Researcher: What surface does this minibinder cover on its target, trans-aconitate 3-methyltransferase from Saccharomycetaceae?

The target sequence is: MSTFSASDFNSERYSSSRPSYPSDFYKMIDEYHDGERKLLVDVGCGPGTATLQMAQELKPFEQIIGSDLSATMIKTAEVIKEGSPDTYKNVSFKISSSDDFKFLGADSVDKQKIDMITAVECAHWFDFEKFQRSAYANLRKDGTIAIWGYADPIFPDYPEFDDLMIEVPYGKQGLGPYWEQPGRSRLRNMLKDSHLDPELFHDIQVSYFCAEDVRDKVKLHQHTKKPLLIRKQVTLVEFADYVRTWSAYHQWKQDPKNKDKEDVADWFIKESLRRRPELSTNTKIEVVWNTFYKLGKRV

The starting binder is: MSALLRRLLELEEQREKVERYRANGPDADPDLSEEFKADIRYLASAGGIDTFYDALDLVRELVRQEQEAEARQ

Modelled complex:
């Protein structure tokens, strides 16, 4: 009789509506990376979900360290790792800022350099110049810096939902007043103002993928770099559940002003069905996210 | 009580402290340490409070699945 594995089941079920990074993207990271795989540091790891995914998806690193300045996040990451400790035995977590690598041991000329530094869904909160200079100082020559994330989604086959996909997250009557700033605005801009310095990194590869481009087969085929494609089939109910995971939704729900208002996620379902009455709440439809990545190798 | 459930209960206490801090402000609860307050200010400024809440939901699901597996025995 097979042994039940909590990590195999839990990750898939928990992430059913939430975007996840596809295996093909991790294959691209693997192909980009040159040389040794002794040490990967995932900065701004939060609760470690991407760190743990990298441990399973990338070709093996001897050691993977997730770092975050928040003790609350690191404690949470350690608990999630403990759900499958054998699977993640090469992963550890440390409290540190995105520009501080002293946890690797201070002041040694022979101190091991990092082979890959990642920042996943977090670099929009950093002082980007401090971050990239510290990454340069701690990476080995030709070591990899990789930065990626996702922003707002759309339903490509339903352009009449496009204004709902703005009003729900950003409208005055929706969740707009409840987002944390300035990082939300930087993420919506897909970090376009944050650039890897060609004096510090070579072979720089940058991709910005506008999810609307899937509507235009010519535009989609004209991408010069392989985009990070995050696409899922979801029902309207599953997407509403995703909205309920957003920070702004939790803030909206806790505000007494909204106690008697229709739940904004339920309003999304109702309004979508009004606009497309042939759909049911169980019809699978495609959602696609705006994405970005930046790759570089230390000079 | 399982080790994972004990760890979940610690995180739930953390969440309750976060909620009190955000509802009442930094000086309303004398039991909140300065280290905790600095951590929550950082999380709020970095958009991390949702991420903590989402991860707590994942831990709740891990515990639920552990309990179901034990109940089948």
């Amino acid at each position: 009789m097979s042994t039940f594995s909590a990590s195999d089941f839990n990750s898939e079920r928990y992430s059913s509506s939430r975007p996840s990074y596809p295996s093909d993207f991790y294959k691209m990271i693997d192909e980009y990376h040159d040389g040794e795989r002794k040490l990967l540091v995932d900065v701004g790891c939060g609760p470690g979900t991407a760190t743990l995914q990298m441990a399973q998806e990338l070709k093996p690193f001897e050691q993977i360290i997730g770092s975050d300045l928040s003790a609350t996040m690191i404690k949470t990451a350690e608990v999630i790792k403990e759900g499958s400790p054998d699977t993640y035995k090469n992963v550890s977590f440390k409290i540190s800022s995105s520009d501080d690598f002293k946890f690797l041991g201070a002041d040694s000329v022979d101190k091991q350099k990092i082979d890959m530094i990642t920042a996943v869904e977090c670099a929009h909160w950093f002082d980007f110049e401090k971050f990239q200079r510290s990454a340069y100082a701690n990476l080995r020559k030709d070591g990899t810096i990789a930065i990626w994330g996702y922003a707002d989604p759309i339903f490509p086959d339903y352009p009449e939902f496009d204004d709902l996909m703005i009003e729900v997250p950003y409208g005055k009557q929706g969740l707009g007043p409840y987002w944390e700033q300035p990082g939300r605005s930087r993420l919506r801009n897909m970090l376009k103002d944050s650039h890897l310095d060609p004096e510090l990194f070579h072979d720089i590869q940058v991709s910005y993928f506008c999810a609307e481009d899937v509507r235009d087969k010519v535009k989609l085929h004209q991408h010069t770099k392989k985009p990070l494609l995050i696409r899922k089939q979801v029902t309207l109910v599953e997407f509403a559940d995703y909205v309920r995971t957003w920070s702004a939704y939790h803030q909206w729900k806790q505000d007494p002003k909204n106690k008697d208002k229709e739940d904004v996620a339920d309003w999304f379902i109702k309004e979508s069905l009004r606009r497309r009455p042939e759909l049911s709440t169980n019809t699978k439809i495609e959602v696609v996210w705006n994405t970005f990545y930046k790759l570089g190798k230390r000079v | 009580m399982s080790a994972l459930l004990r760890r979940l209960l610690e995180l739930e206490e953390q969440r309750e402290k976060v909620e009190r801090y955000r509802a009442n402000g930094p000086d309303a609860d004398p039991d909140l340490s300065e280290e905790f307050k600095a951590d929550i200010r950082y999380l709020a400024s970095a958009g991390g409070i949702d991420t903590f809440y989402d991860a707590l939901d994942l831990v709740r699901e891990l515990v639920r699945q552990e309990q179901e597996a034990e109940a089948r025995q």

Modeller: It covers a patch of helices and loops with both polar and hydrophobic side chains. Its first two helices lie mainly against target residues 69 to 82, while its third also reaches the target's N-terminal region, Trp125 and the stretch around Ser247. All structures and outcomes here are model predictions, and experiments could disagree.

Researcher: What happens with tyrosine in place of Arg22, in the binder's first helix?

Modeller: It is predicted to destabilize the complex greatly. Arg22 rests against target Gln251, and tyrosine keeps that contact while adding Gln254. The contacts don't explain the loss, though a flexible, charged side chain may suit this polar edge better than a ring.

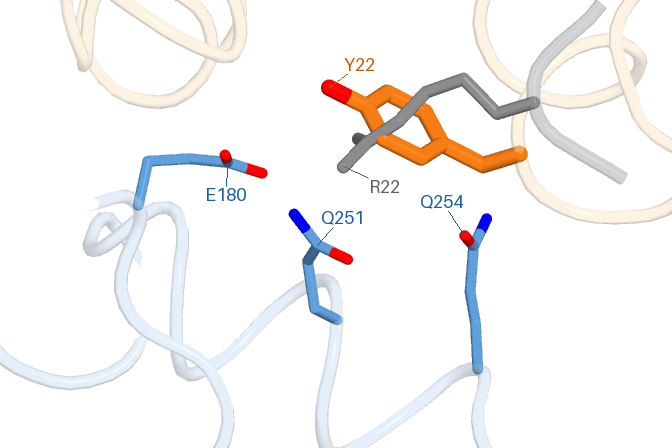
Tyrosine in place of Arg22 near target Glu180, Gln251 and Gln254, with the old side chain gray, the new one orange and target residues blue. In every panel, a dashed line is a polar contact in that particular model; only those that persist from model to model count as bonds in the text.

Researcher: And glycine in place of Gln65, late in the third helix?

Modeller: Predicted binding is essentially unchanged. Gln65 lies against target Phe9 and Asn10, whereas glycine makes no lasting contact, so that packing appears dispensable. The starting design remains the running best.

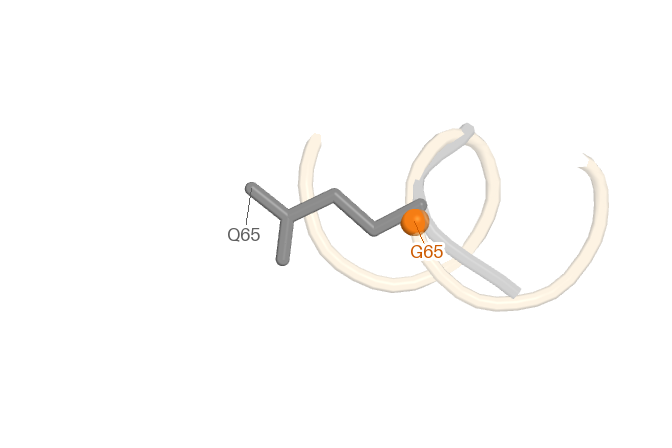
Glycine in place of Gln65, with the old binder overlaid on the new pose and no target residue close enough to draw.

Researcher: What about valine in place of Leu62, a turn earlier?

Modeller: That is predicted to be harmless, though no improvement. The side chain trades target Ile80 for Phe9, while binder Leu4 gains target Glu82 and binder Glu61 gains target Tyr14. One hydrophobic contact seems to substitute for another.

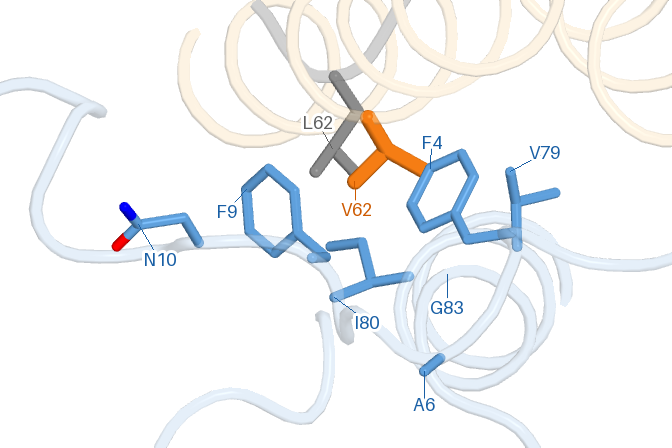
Valine in place of Leu62, with target Phe9, Val79 and Ile80 among the residues shown.

Researcher: How does a mutant with asparagine in place of Arg7 and alanine in place of Ser45 fare?

Modeller: It is strongly disfavored by the calculation. In the first helix, Asn7 still touches target Val79 but lacks arginine's salt bridge to Glu82. Loop position 45 only grazes target Trp125 and Glu180 with either residue. The binder also shifts, and the two effects cannot be separated.

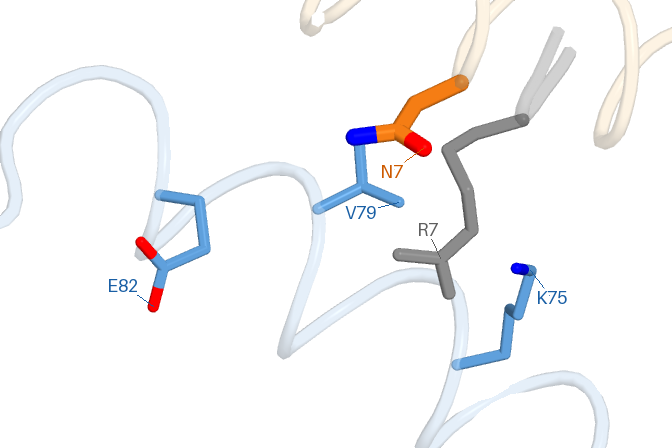
Asparagine in place of Arg7, beside target Lys75, Val79 and Glu82.

Researcher: Suppose tyrosine in place of Arg22 comes with phenylalanine in place of Leu58?

Modeller: Predicted binding is reduced. In the third helix, Phe58 keeps target Ile80 but exchanges Tyr14 for Pro47 and Thr49, while Tyr22 only brushes the target. As the binder moves, its Arg7 leaves target Glu82 to hydrogen-bond with Thr72 and Thr76, and its Leu11 loses target Lys75 and Thr76. The penalty is smaller than with tyrosine alone, so phenylalanine may compensate in part.

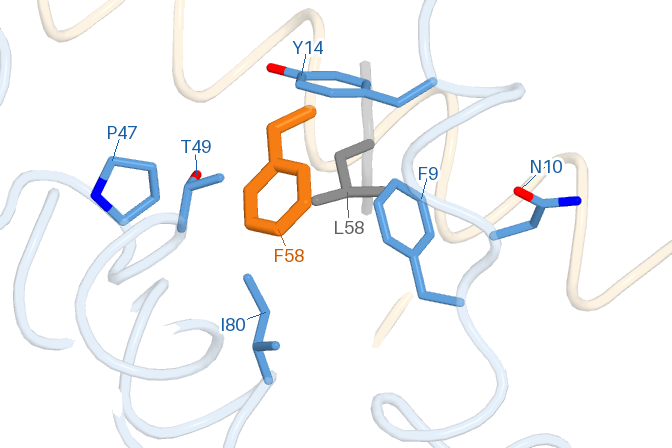
Phenylalanine in place of Leu58, with target Tyr14, Pro47, Thr49 and Ile80 nearby.

Researcher: What does lysine in place of Arg7 do?

Modeller: It is predicted to be very harmful. No reliable binding arrangement emerges, so what becomes of the contacts with target Val79 and Glu82 is unknown. Positive charge alone is apparently insufficient here.

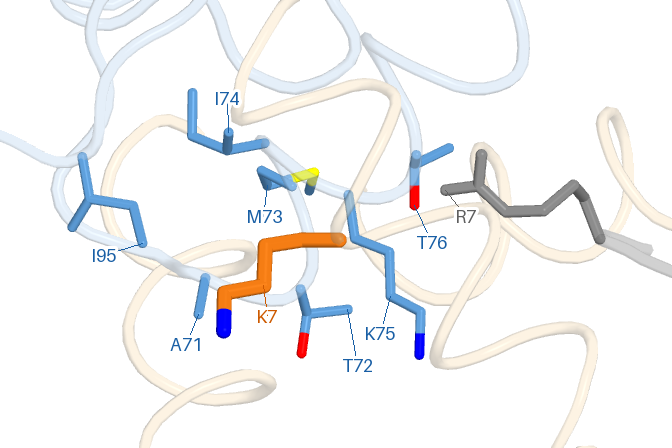
Lysine in place of Arg7, overlaid on the earlier pose near target Thr72, Lys75 and Thr76.

Researcher: And alanine in place of Asp39, together with asparagine in place of Gly48?

Modeller: That mutant is far inferior by the score, and its placement is uncertain. Asp39, in the second helix, hydrogen-bonds to target Ser70 and Thr72, including the Thr72 backbone, which alanine's methyl group cannot do. Gly48, in the third helix, just skims target Met73, and asparagine could crowd it. Either substitution might be responsible.

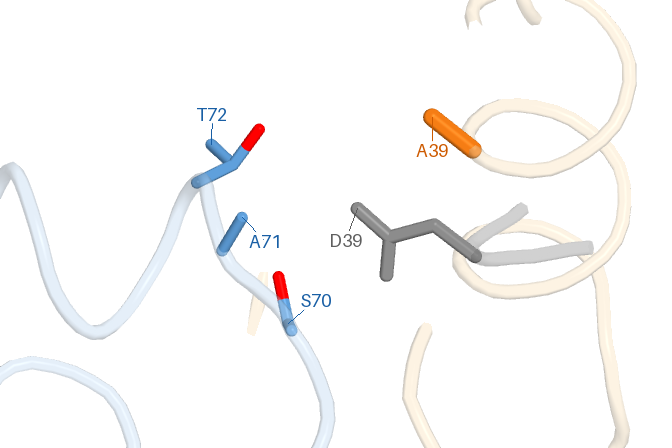
Alanine in place of Asp39, beside target Ser70, Ala71 and Thr72.

Researcher: What about leucine in place of Thr51 with serine in place of Leu58, both in the third helix?

Modeller: Predicted binding stays about level. Thr51 packs against target Pro47 and Met73, but leucine only brushes Asp68 and Met73, and Ser58 has no steady partner. The binder shifts, again moving its Arg7 from target Glu82 to Thr72 and Thr76 and loosening its Leu11. The new hydrogen bonds may offset the lost packing.

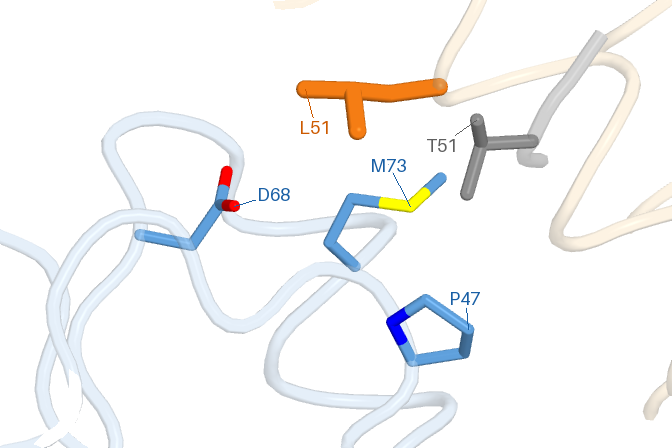
Leucine in place of Thr51, near target Pro47, Asp68 and Met73.

Researcher: How about isoleucine in place of Phe52, in the same helix?

Modeller: The calculation heavily disfavors it and cannot place the binder with confidence. Phe52 lies against target Thr72 and Met73. A smaller, beta-branched residue may fill that space poorly or support the binder's helices less well.

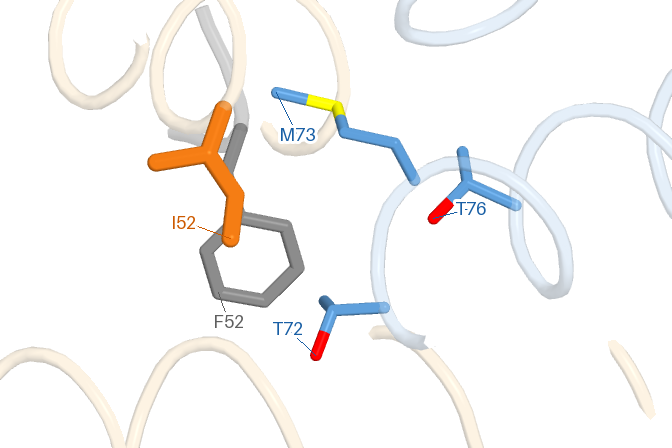
Isoleucine in place of Phe52, with target Thr72, Met73 and Thr76.

Researcher: And leucine in place of Arg22, plus phenylalanine in place of Asp54?

Modeller: The pair is predicted to destabilize the complex. Leu22 touches target His250 instead of Gln251. In the third helix, Phe54 packs against target Tyr14 and Arg18 but cannot form aspartate's salt bridge to Arg18. Losing either charge could account for the result.

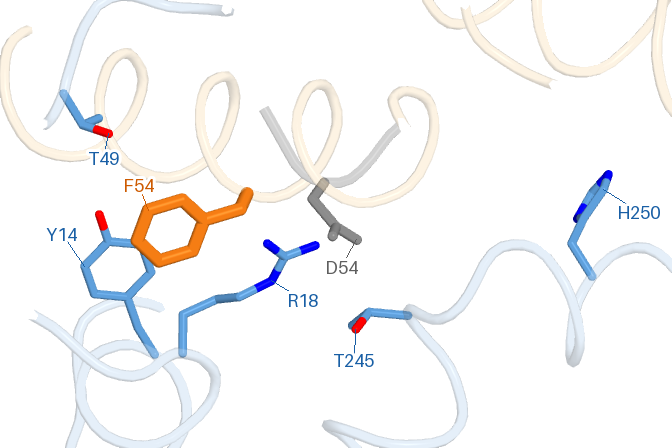
Phenylalanine in place of Asp54, with target Tyr14 and Arg18 among its neighbors.

Researcher: What does leucine in place of Ala46 do, at the start of the third helix?

Modeller: Predicted binding is sharply reduced, with no dependable pose. Ala46 sits against target Trp125 and hydrogen-bonds to it through the backbone. Such a close approach may leave no room for leucine.

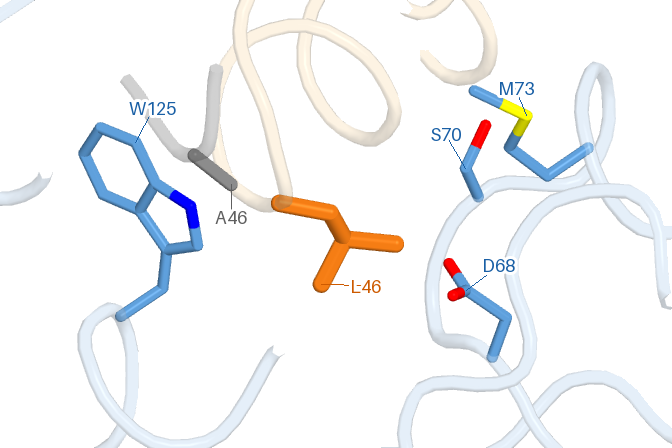
Leucine in place of Ala46, overlaid on the earlier pose near target Ser70, Met73 and Trp125.

Researcher: What of methionine in place of Gly47 with tryptophan in place of Ala55?

Modeller: Together they are predicted to be severely harmful, and the binder's position is unresolved. Both lie in the third helix, where Gly47 grazes target Trp125 and Glu180, and Ala55 rests on target Pro47. Crowding is plausible at either site.

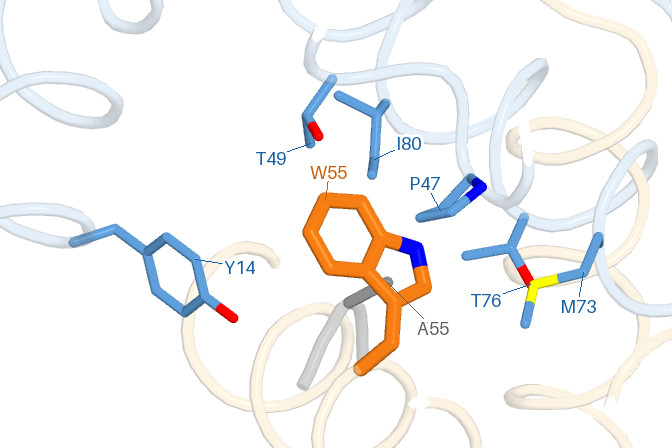
Tryptophan in place of Ala55, overlaid on the earlier pose near target Tyr14, Pro47 and Met73.

Researcher: And methionine in place of Ala46 with phenylalanine in place of Asp57?

Modeller: This mutant is much inferior by the score, again without a trustworthy pose. Methionine may crowd target Trp125, as suspected for leucine. Asp57, further along that helix, has only slight contact with target Tyr14, and its substitution could also contribute.

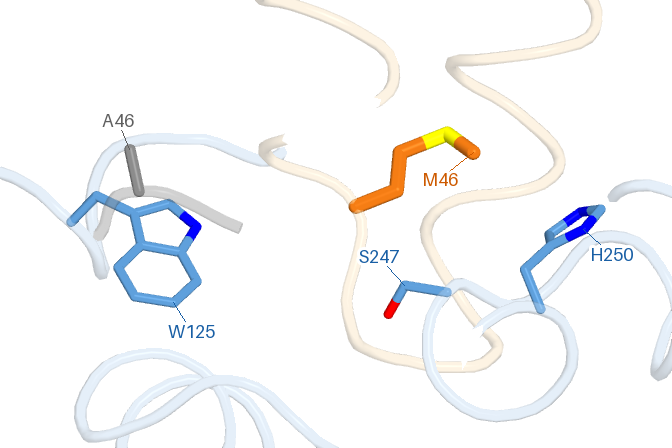
Methionine in place of Ala46, overlaid on the earlier pose near target Trp125, Ser247 and His250.

Researcher: What happens with glutamate in place of Asp50, also in the third helix?

Modeller: It is predicted to stabilize the complex and replaces the starting design as the running best. Asp50 contacts target Trp246 and Ser247, hydrogen-bonding to the Ser247 backbone. Glutamate gives up that bond and Trp246 but packs against Thr245, Ser247 and His250. Its extra methylene may offer a better reach while preserving the charge.

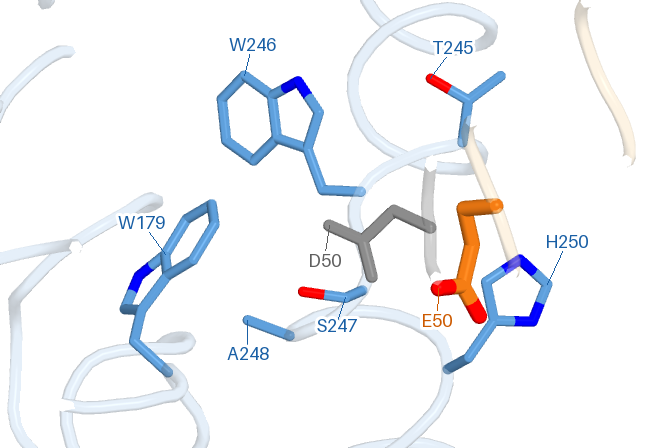
Glutamate in place of Asp50, with target Thr245, Trp246, Ser247 and His250.

Researcher: On that background, what about glutamine in place of Arg7 and proline in place of Ala46?

Modeller: Predicted binding is improved, and both are kept. Gln7 loses the salt bridge to target Glu82, retains Val79 and hydrogen-bonds to Thr76. Pro46 keeps target Trp125 and adds Glu180; proline is compact and often suits the start of a helix. The binder shifts, so its Glu19 hydrogen-bonds to target Gln251 and Gln254 and its Arg22 forms a salt bridge with target Glu180, while its Leu11 loses target Lys75, Thr76 and Val79. Neither substitution can be credited alone.

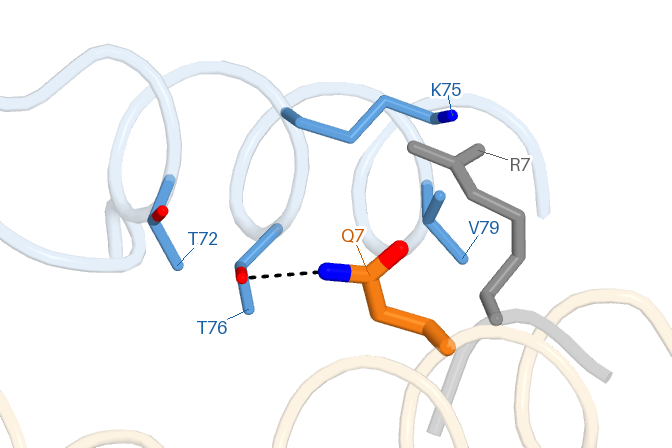
Glutamine in place of Arg7, with the old binder overlaid on the new pose beside target Thr72, Lys75, Thr76 and Val79.

Researcher: Which design comes out best overall?

Modeller: The one carrying Gln7, Pro46 and Glu50, whose interface is confidently predicted: MSALLRQLLELEEQREKVERYRANGPDADPDLSEEFKADIRYLASPGGIETFYDALDLVRELVRQEQEAEARQ

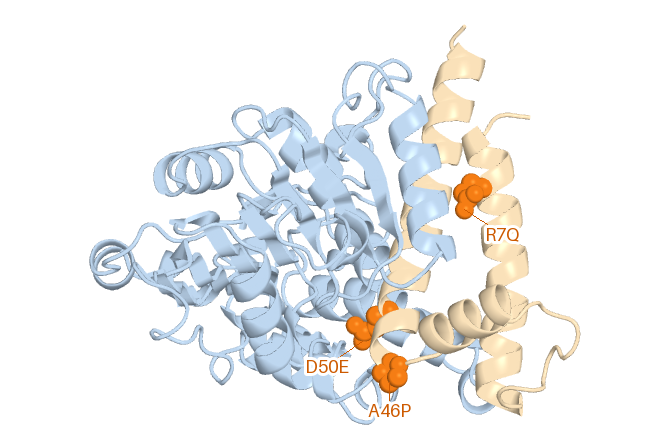
The final complex, with the target pale blue, the binder pale orange and side chains that differ from the start as orange spheres.

Researcher: So what does this target want from a binder?

Modeller: The predictions favor a compact residue at binder position 46 against target Trp125, and glutamate at 50 near target Ser247. They favor keeping binder Phe52, although it has no steady target contact in the final pose, and Arg22, which ends up paired with target Glu180. Glutamine at 7 suits target Thr76 and Val79, at least alongside Pro46.

With less certainty, since they change only in pairs, the predictions support binder Asp39 for hydrogen bonds to target Ser70 and Thr72, Asp54 opposite target Arg18, and small residues at 47, 48 and 55. Binder positions 58, 62 and 65 look more tolerant. The substitutions to avoid are lysine at 7, tyrosine at 22, isoleucine at 52 and long hydrophobic side chains at 46.